Nanobody variants against the Lon proteolytic domain

The target is the proteolytic domain of Lon protease from Halothermothrix orenii: KDRVGVATGMAYTQTGGDILDIEVAVVPGKGKLTLTGSLGDVMKESARAALSYIRSKQEELGLSDNFHEEYDLHVHVPKGATPKDGPSAGITIASAIASALTGQPVKGKYAMTGEVTLRGRVLPVGGIKTKIMAARRAGLKDIIMPEENKKDFEEIPVKIKKDIRVNFVNHMDQVLDLILGG

The starting nanobody, numbered sequentially along its chain like the target, is: QVQLQESGGGLVQPGSSLRLSCAASGFSFKYFVMHWVRQAPGKGPEWVSIIGANGGDTNYATSVKGRFSISRDNPSKTLYLQMNSLRPEDSAVYYCARSRSYYDKNFRPVFILDYRGQGTQVTVSS

Backbone model:
Amino acid sequence: KDRVGVATGMAYTQTGGDILDIEVAVVPGKGKLTLTGSLGDVMKESARAALSYIRSKQEELGLSDNFHEEYDLHVHVPKGATPKDGPSAGITIASAIASALTGQPVKGKYAMTGEVTLRGRVLPVGGIKTKIMAARRAGLKDIIMPEENKKDFEEIPVKIKKDIRVNFVNHMDQVLDLILGG
Amino acid sequence: QVQLQESGGGLVQPGSSLRLSCAASGFSFKYFVMHWVRQAPGKGPEWVSIIGANGGDTNYATSVKGRFSISRDNPSKTLYLQMNSLRPEDSAVYYCARSRSYYDKNFRPVFILDYRGQGTQVTVSS
Repeated sequence: KDRVGVATGMAYTQTGGDILDIEVAVVPGKGKLTLTGSLGDVMKESARAALSYIRSKQEELGLSDNFHEEYDLHVHVPKGATPKDGPSAGITIASAIASALTGQPVKGKYAMTGEVTLRGRVLPVGGIKTKIMAARRAGLKDIIMPEENKKDFEEIPVKIKKDIRVNFVNHMDQVLDLILGG
Repeated sequence: QVQLQESGGGLVQPGSSLRLSCAASGFSFKYFVMHWVRQAPGKGPEWVSIIGANGGDTNYATSVKGRFSISRDNPSKTLYLQMNSLRPEDSAVYYCARSRSYYDKNFRPVFILDYRGQGTQVTVSS
């Protein structure tokens, strides 16, 4: 359940909400970021922002000082037959990258959504109701979402929110505390 | 500045228990894999135990498995080693140590020690 280099995101697509496990592997290379899974340009840029943020935390997270020279990162978003785009997987990608680079698992109980900026700010995203419903269908009751989406969560009918525990965050540091630091 | 300060050592009889503590400061303790290492006089260092950042993924050297238990408290930035059923061969200076993650030639994560404390002496005498 807790896995190194894998973080669980909540997605909103044309077919509704879904849960997707974003996977990051460290492979031989020269610091390249490879992205697969039928990603649109916005999601590709979100992945690069996520990596940039995690690199800025190199010392705090105990990352090796040579990872950008000797390793490539491969970020894969599953269900490649379904095109995916948008910024809302930013904190999920950042979480998976941090886990892969530190060698420490992401807590598997969390499902998350949110855009991350270069400086680690977590920005609001759309589709909150649909994402919560997808998490419920998958049996995931611990949610991380942007603080600025609190109003969107409050508008969801009580029966859909039952037993859902939400961690509202405005910075990626808070996400890392939840998923890695215990 | 990274600081690791061990305490709780002492002189004890065989079969006794001791609990070692390590106070950490100067870094984000909660994100680091931590270790205990010991060194007896005239010998090289011997790895004793490892614990993951979240308190899981513990492992032990064969010589102490079943007798020693590693734990941590992230809010207080403290690492512990509970040592039960102590033997004379456990006598050593015990060090709390931090590691960084690297990948080996097979691209598996490995942890390389980068800081250790001053150590605390454990002496088990018959």

Every structure and binding effect described here is a model's prediction, and none is an experimental measurement.

1. The first variant makes two CDR3 changes, Y103M/F107Y, and is predicted to be harmless but no better than the start. The binder's Y103 lies against target V26 and Y71 and hydrogen-bonds to the backbone of target A100. Methionine gives up that bond but keeps the packing and the main-chain bond to target Y71, and it also touches target L101. At binder position 107, either ring rests on target V27, P28 and Y71. The preserved packing may explain the tolerance. The starting design remains our baseline.

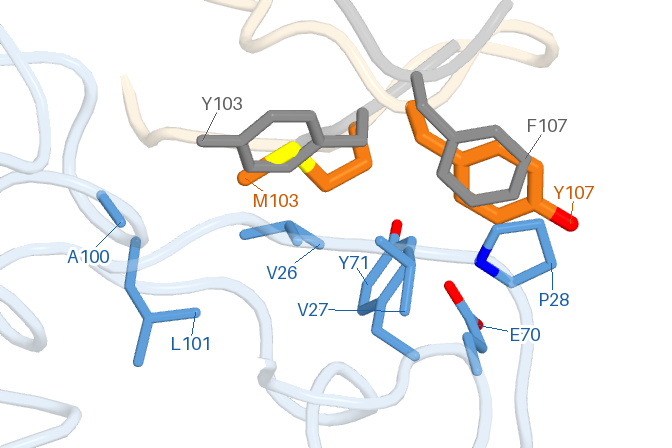
Y103M/F107Y beside target V26, V27, P28 and Y71, with old side chains in gray, new ones in orange and target residues in blue. Only one of the repeated predictions is pictured each time, with dashes for its possible hydrogen bonds; only those that persist from model to model count as bonds in the text.

2. In CDR1, S28R/Y31K is predicted to destabilize the complex severely, and the variant cannot be placed reliably on the target. The binder's S28 only grazes target E60, whereas its Y31 nestles among target E60, L61, L176, L180 and G181 and hydrogen-bonds to target D177. Putting a charged lysine among those leucines is the likelier problem, although the two changes are not separated here.

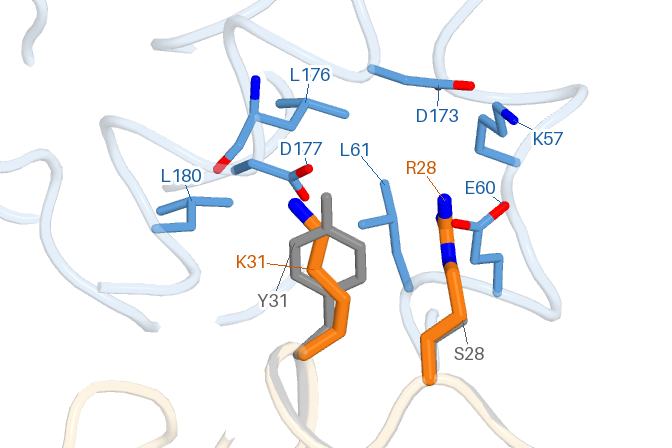
S28R/Y31K laid onto the baseline pose, near target E60, L61, L176 and D177.

3. S101N/Y103L brings a large predicted loss, with no dependable binding geometry. In the baseline, the binder's small S101 sits against target T102 and hydrogen-bonds to the backbone of target L101. Asparagine needs more room, while leucine at binder position 103 lacks both the ring and the hydroxyl of tyrosine. Either change could contribute.

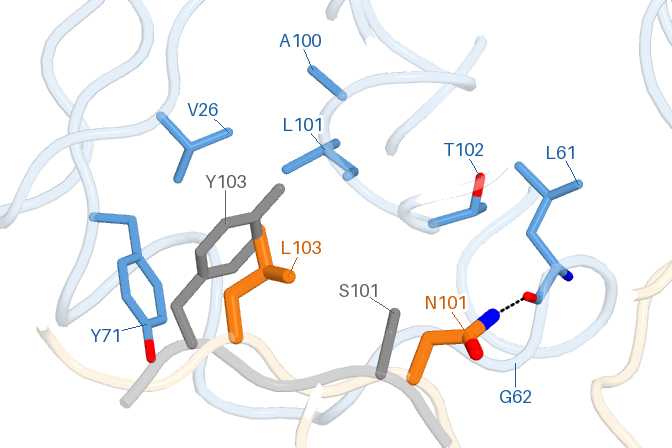
S101N/Y103L with target V26, Y71, L101 and T102.

4. With Y31L/R100H, the modelled interface deteriorates sharply, and no convincing complex emerges. Leucine keeps binder position 31 hydrophobic but has no hydroxyl for target D177. Histidine, shorter than arginine and mostly uncharged, is unlikely to reproduce the salt bridge from the binder's R100 to target E59, or its hydrogen bond to the backbone of target L63. We cannot tell which change costs more.

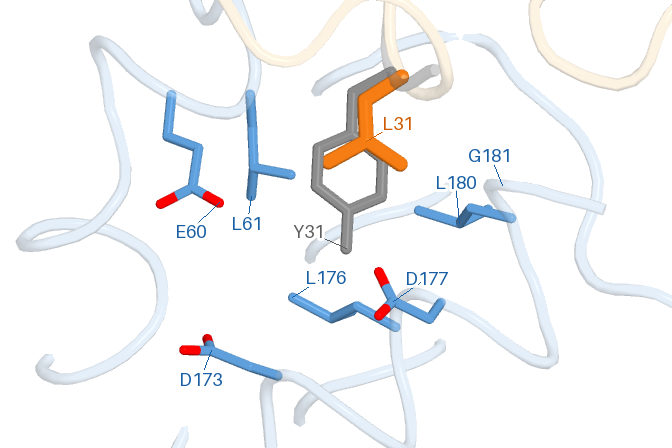
Y31L overlaid on the baseline pose, among target L61, L176, D177 and L180.

5. F32Y/F111Y is predicted to stabilize the complex. Each change adds a hydroxyl to an existing ring. The binder's F32 lies along target E60, L61 and G62, and tyrosine keeps the G62 contact while bonding to the backbone of target E59. The binder's F111 hardly reaches target T102 and G103, but tyrosine hydrogen-bonds to their backbones and to target Q104. Elsewhere, binder S101 gains bonding to target G62, and binder N74 loses its bond to target G181. The new polar contacts plausibly explain the gain, though neither change can be credited alone. Both enter the baseline.

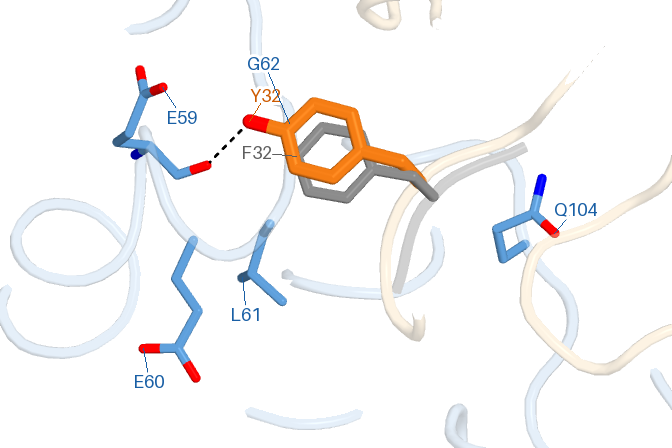
F32Y alongside target E59, E60, L61 and G62.

6. Y32T/Y102N is predicted to be harmful. Threonine at binder position 32 makes no lasting contact, giving up both the bond to the backbone of target E59 and the packing against target G62. Asparagine at binder position 102 still touches target S64, as tyrosine does. This points toward threonine being too short, although neighbouring hydrogen bonds also rearrange. Neither change is kept.

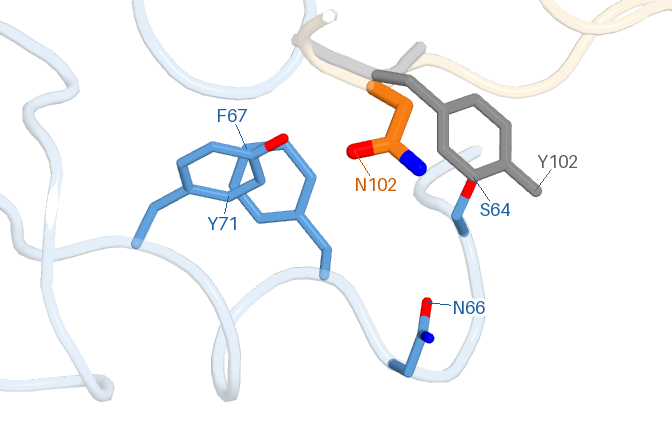
Y102N near target S64, N66, F67 and Y71.

7. The single CDR2 change N54D gives a large predicted loss and leaves the binder without a reliable placement. In the baseline, the binder's N54 only brushes target P105, L180, G181 and G182. Aspartate adds a negative charge with almost the same shape, but these slight contacts do not explain so large an effect.

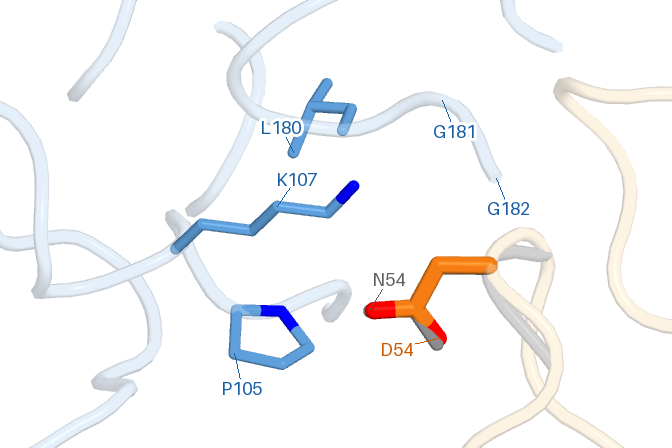
N54D superimposed on the baseline pose, near target P105, K107, L180 and G181.

8. P109L, in CDR3, is predicted to be helpful. Proline has no consistent contact with the target, while leucine reaches out to rest against target G103. Glycine leaves its backbone exposed, so a nonpolar side chain can approach closely. That added packing is a reasonable explanation, though removing proline may also relax the binder's loop. The change joins the baseline.

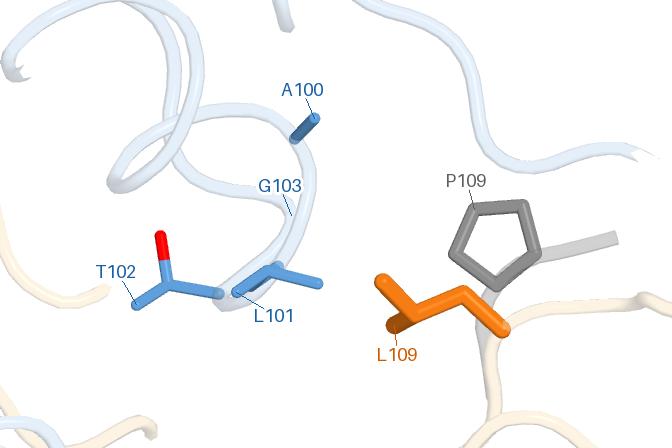
P109L next to target L101, T102 and G103.

9. D57Q/R100S is predicted to destabilize the complex strongly. Glutamine at binder position 57, in CDR2, makes fuller contact with target P105 than aspartate does. Serine at binder position 100, however, loses the salt bridge to target E59 and the bond to the backbone of target L63, and it scarcely reaches target G62. Losing the arginine probably outweighs any benefit from glutamine, and we keep neither.

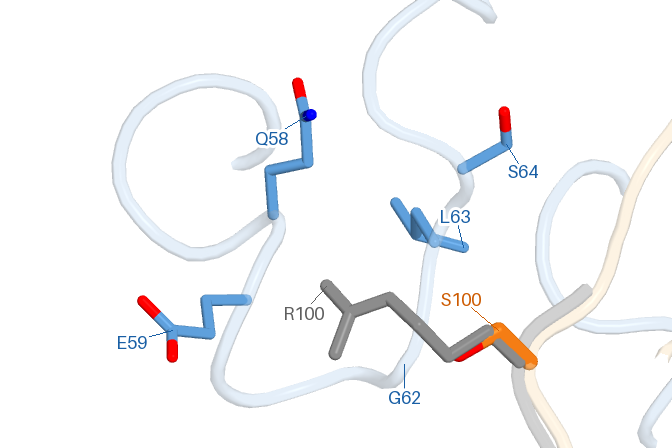
R100S with target E59, G62 and L63.

10. Now S101N comes on its own, and the modelled interface deteriorates greatly. Asparagine retains serine's bonds to the backbones of target G62, S64 and L101, and even adds one to that of target T102. The losses appear nearby: binder L109 leaves target G103, and binder Y111 loses its bonds to target T102 and Q104. The larger side chain seems to displace other parts of CDR3. It may also have been enough to account for variant 3, so the effect of Y103L stays unknown.

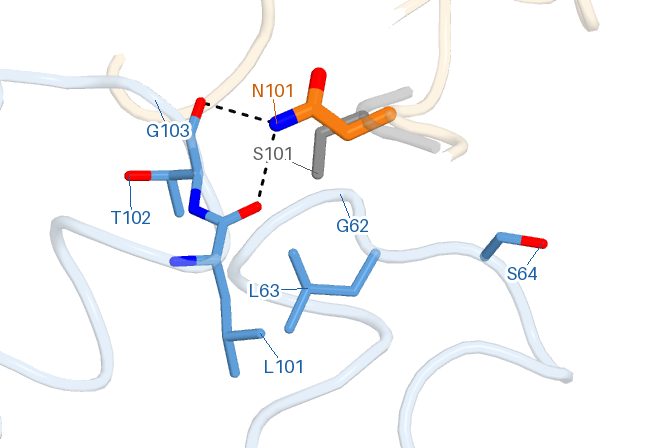
S101N among target G62, S64, L101 and T102.

11. V33I, in CDR1, produces a predicted loss. Valine just skims target Q104, whereas isoleucine presses against it, and the binder's Y111 loses its hydrogen bond to that same glutamine. The extra bulk may interfere with this shared partner. Other contacts appear, including a salt bridge from binder R98 to target E59, so the explanation is only partial. Valine stays.

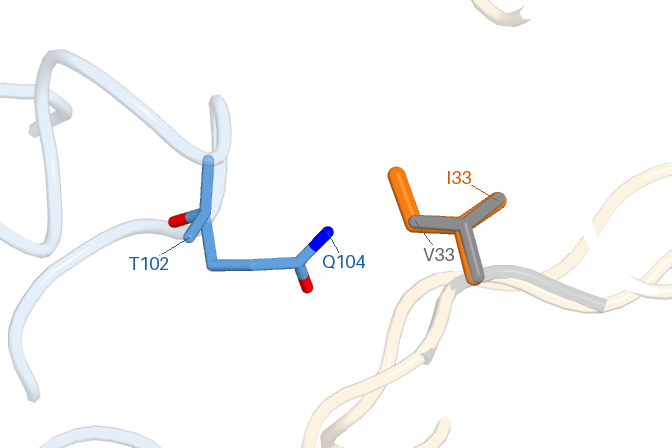
V33I beside target T102 and Q104.

12. S28M/Y32F is predicted to be very harmful, and no trustworthy arrangement of the complex is found. Phenylalanine removes the hydroxyl that bonds to the backbone of target E59, while methionine adds bulk where the binder's S28 meets target E60. Because the starting design is modelled in place with F32, the missing hydroxyl is unlikely to be the whole explanation.

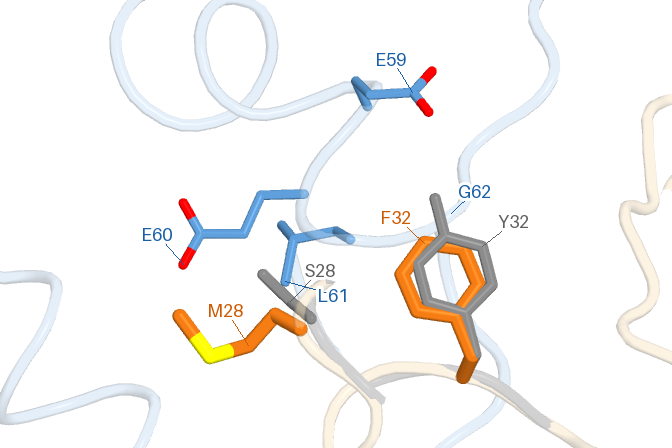
S28M/Y32F laid onto the baseline pose, along target E59, E60, L61 and G62.

13. With Y32R/Y102R, the modelled interface improves. Arginine at binder position 32 does what tyrosine does, lying along target L61 and G62 and bonding to the backbone of target E59. At binder position 102, tyrosine's packing on target S64 and N66 gives way to glancing contact with those residues and target E70. Binder Y31 also shifts its contacts, bonding to the backbone of target D173 and the side chain of target D177. Added positive charge may suit a surface bearing E59, E60 and E70, but neither new arginine forms a steady salt bridge, and their contributions are not separated. This variant becomes the baseline.

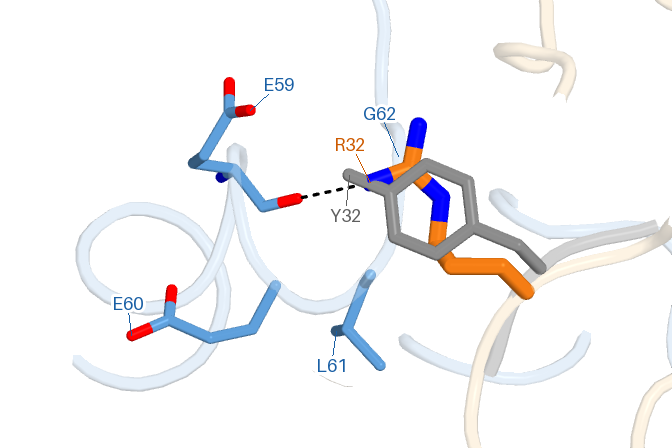
Y32R with target E59, E60, L61 and G62.

14. N54D/I112E gives neither a predicted gain nor a predicted loss. Binder position 54 stays at the fringe, near target K107 and L180, with either side chain, and binder position 112 makes no persistent contact before or after. Compare variant 7, where N54D alone is very costly. Both the baseline and the accompanying change differ here, and the contacts do not reveal which matters. The baseline is unchanged.

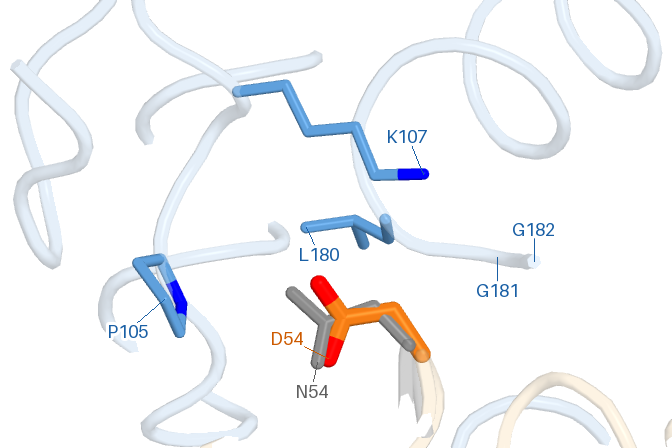
N54D near target K107, L180, G181 and G182.

15. S28A is predicted to be harmless, with no clear benefit. Alanine touches target E60 just as serine does, suggesting that the hydroxyl is dispensable. Elsewhere, binder N54 gains a main-chain bond to target L180 and binder L109 reaches target T102, while binder R98 loses its salt bridge to target E59. These shifts may cancel out, and serine is retained.

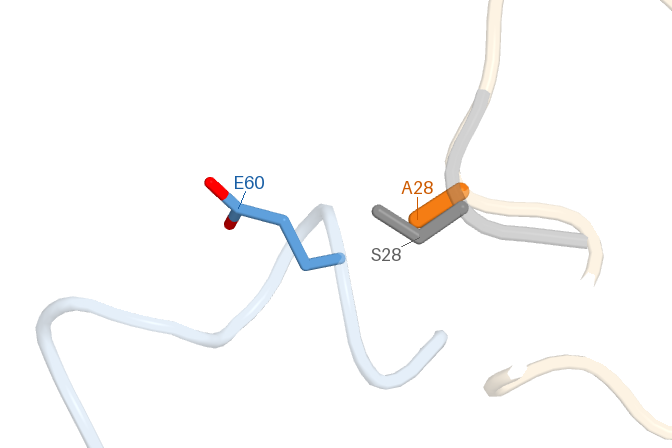
S28A next to target E60.

16. Y103D is predicted to destabilize the complex severely, leaving no credible bound arrangement. The binder's tyrosine covers target V26 and Y71 and reaches the backbone of target A100. Aspartate is short, charged and costly to bury. Since methionine is tolerated here in variant 1, the likely requirement is a sizeable nonpolar surface more than the hydroxyl itself.

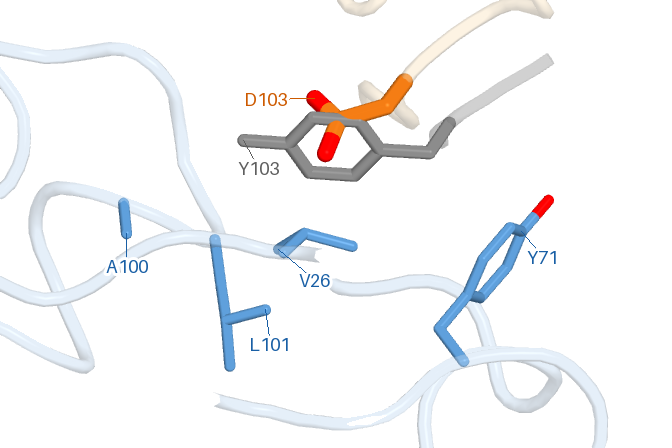
Y103D overlaid on the baseline pose, among target V26, Y71, A100 and L101.

17. Y31S/Y111Q results in a large predicted loss. Serine at binder position 31 keeps the contact with target E60 and the main-chain bond to target Q104, but loses the packing against target L61, L176 and D177 and the hydrogen bonds to target D173 and D177. Glutamine at binder position 111 preserves tyrosine's bond to the backbone of target T102. The missing ring at position 31 is therefore the more probable cause, and new contacts from binder N54 do not compensate.

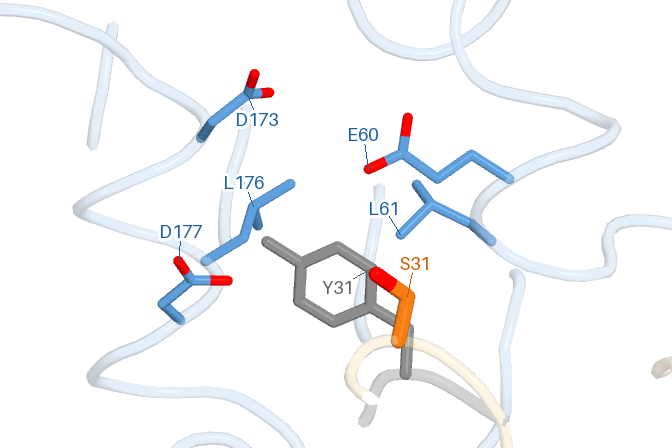
Y31S with target E60, L61, D173, L176 and D177.

The best design overall is variant 13, which carries F32R/Y102R/P109L/F111Y relative to the start. Its predicted gain over the start is large, and its interface is modelled with confidence. Its sequence is: QVQLQESGGGLVQPGSSLRLSCAASGFSFKYRVMHWVRQAPGKGPEWVSIIGANGGDTNYATSVKGRFSISRDNPSKTLYLQMNSLRPEDSAVYYCARSRSRYDKNFRLVYILDYRGQGTQVTVSS

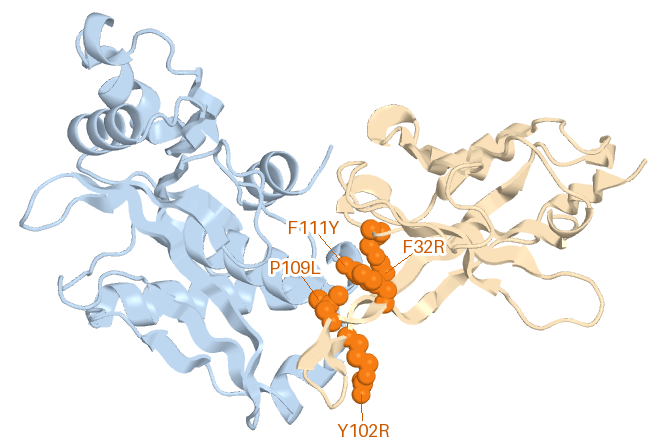
The whole final complex, with the target in pale blue, the binder in pale orange and the side chains that differ from the start as orange spheres.

So what does this target want from a binder? The predictions favor an interface carried by CDR1 and CDR3, with large side chains covering two nonpolar patches. Binder Y31 serves the patch around target L61 and L176 while bonding to target D177. Every variant replacing it fares much worse, although each also carries a second change. Binder Y103 and F107 cover the patch formed by target V26, V27, P28 and Y71, where methionine and tyrosine, respectively, are tolerated as a pair.

Between these patches, the predictions favor side chains that reach exposed target backbone. That means a long hydrogen-bond donor, tyrosine or arginine, at binder position 32, along with arginine at 100, leucine at 109 and tyrosine at 111. Positive charge appears to suit the acidic surroundings: in the final model, binder K30 pairs with target D177, binder R98 pairs with target E59, and binder R102 lies near target E70.

The predictions argue against aspartate at binder position 103, against shortening the side chains at 31, 32 and 100, and against enlarging the binder's S101 or V33, where a new local contact comes with losses next door. They also favor judging a fringe change such as N54D afresh in each design, since its computed effect depends on the rest of the sequence.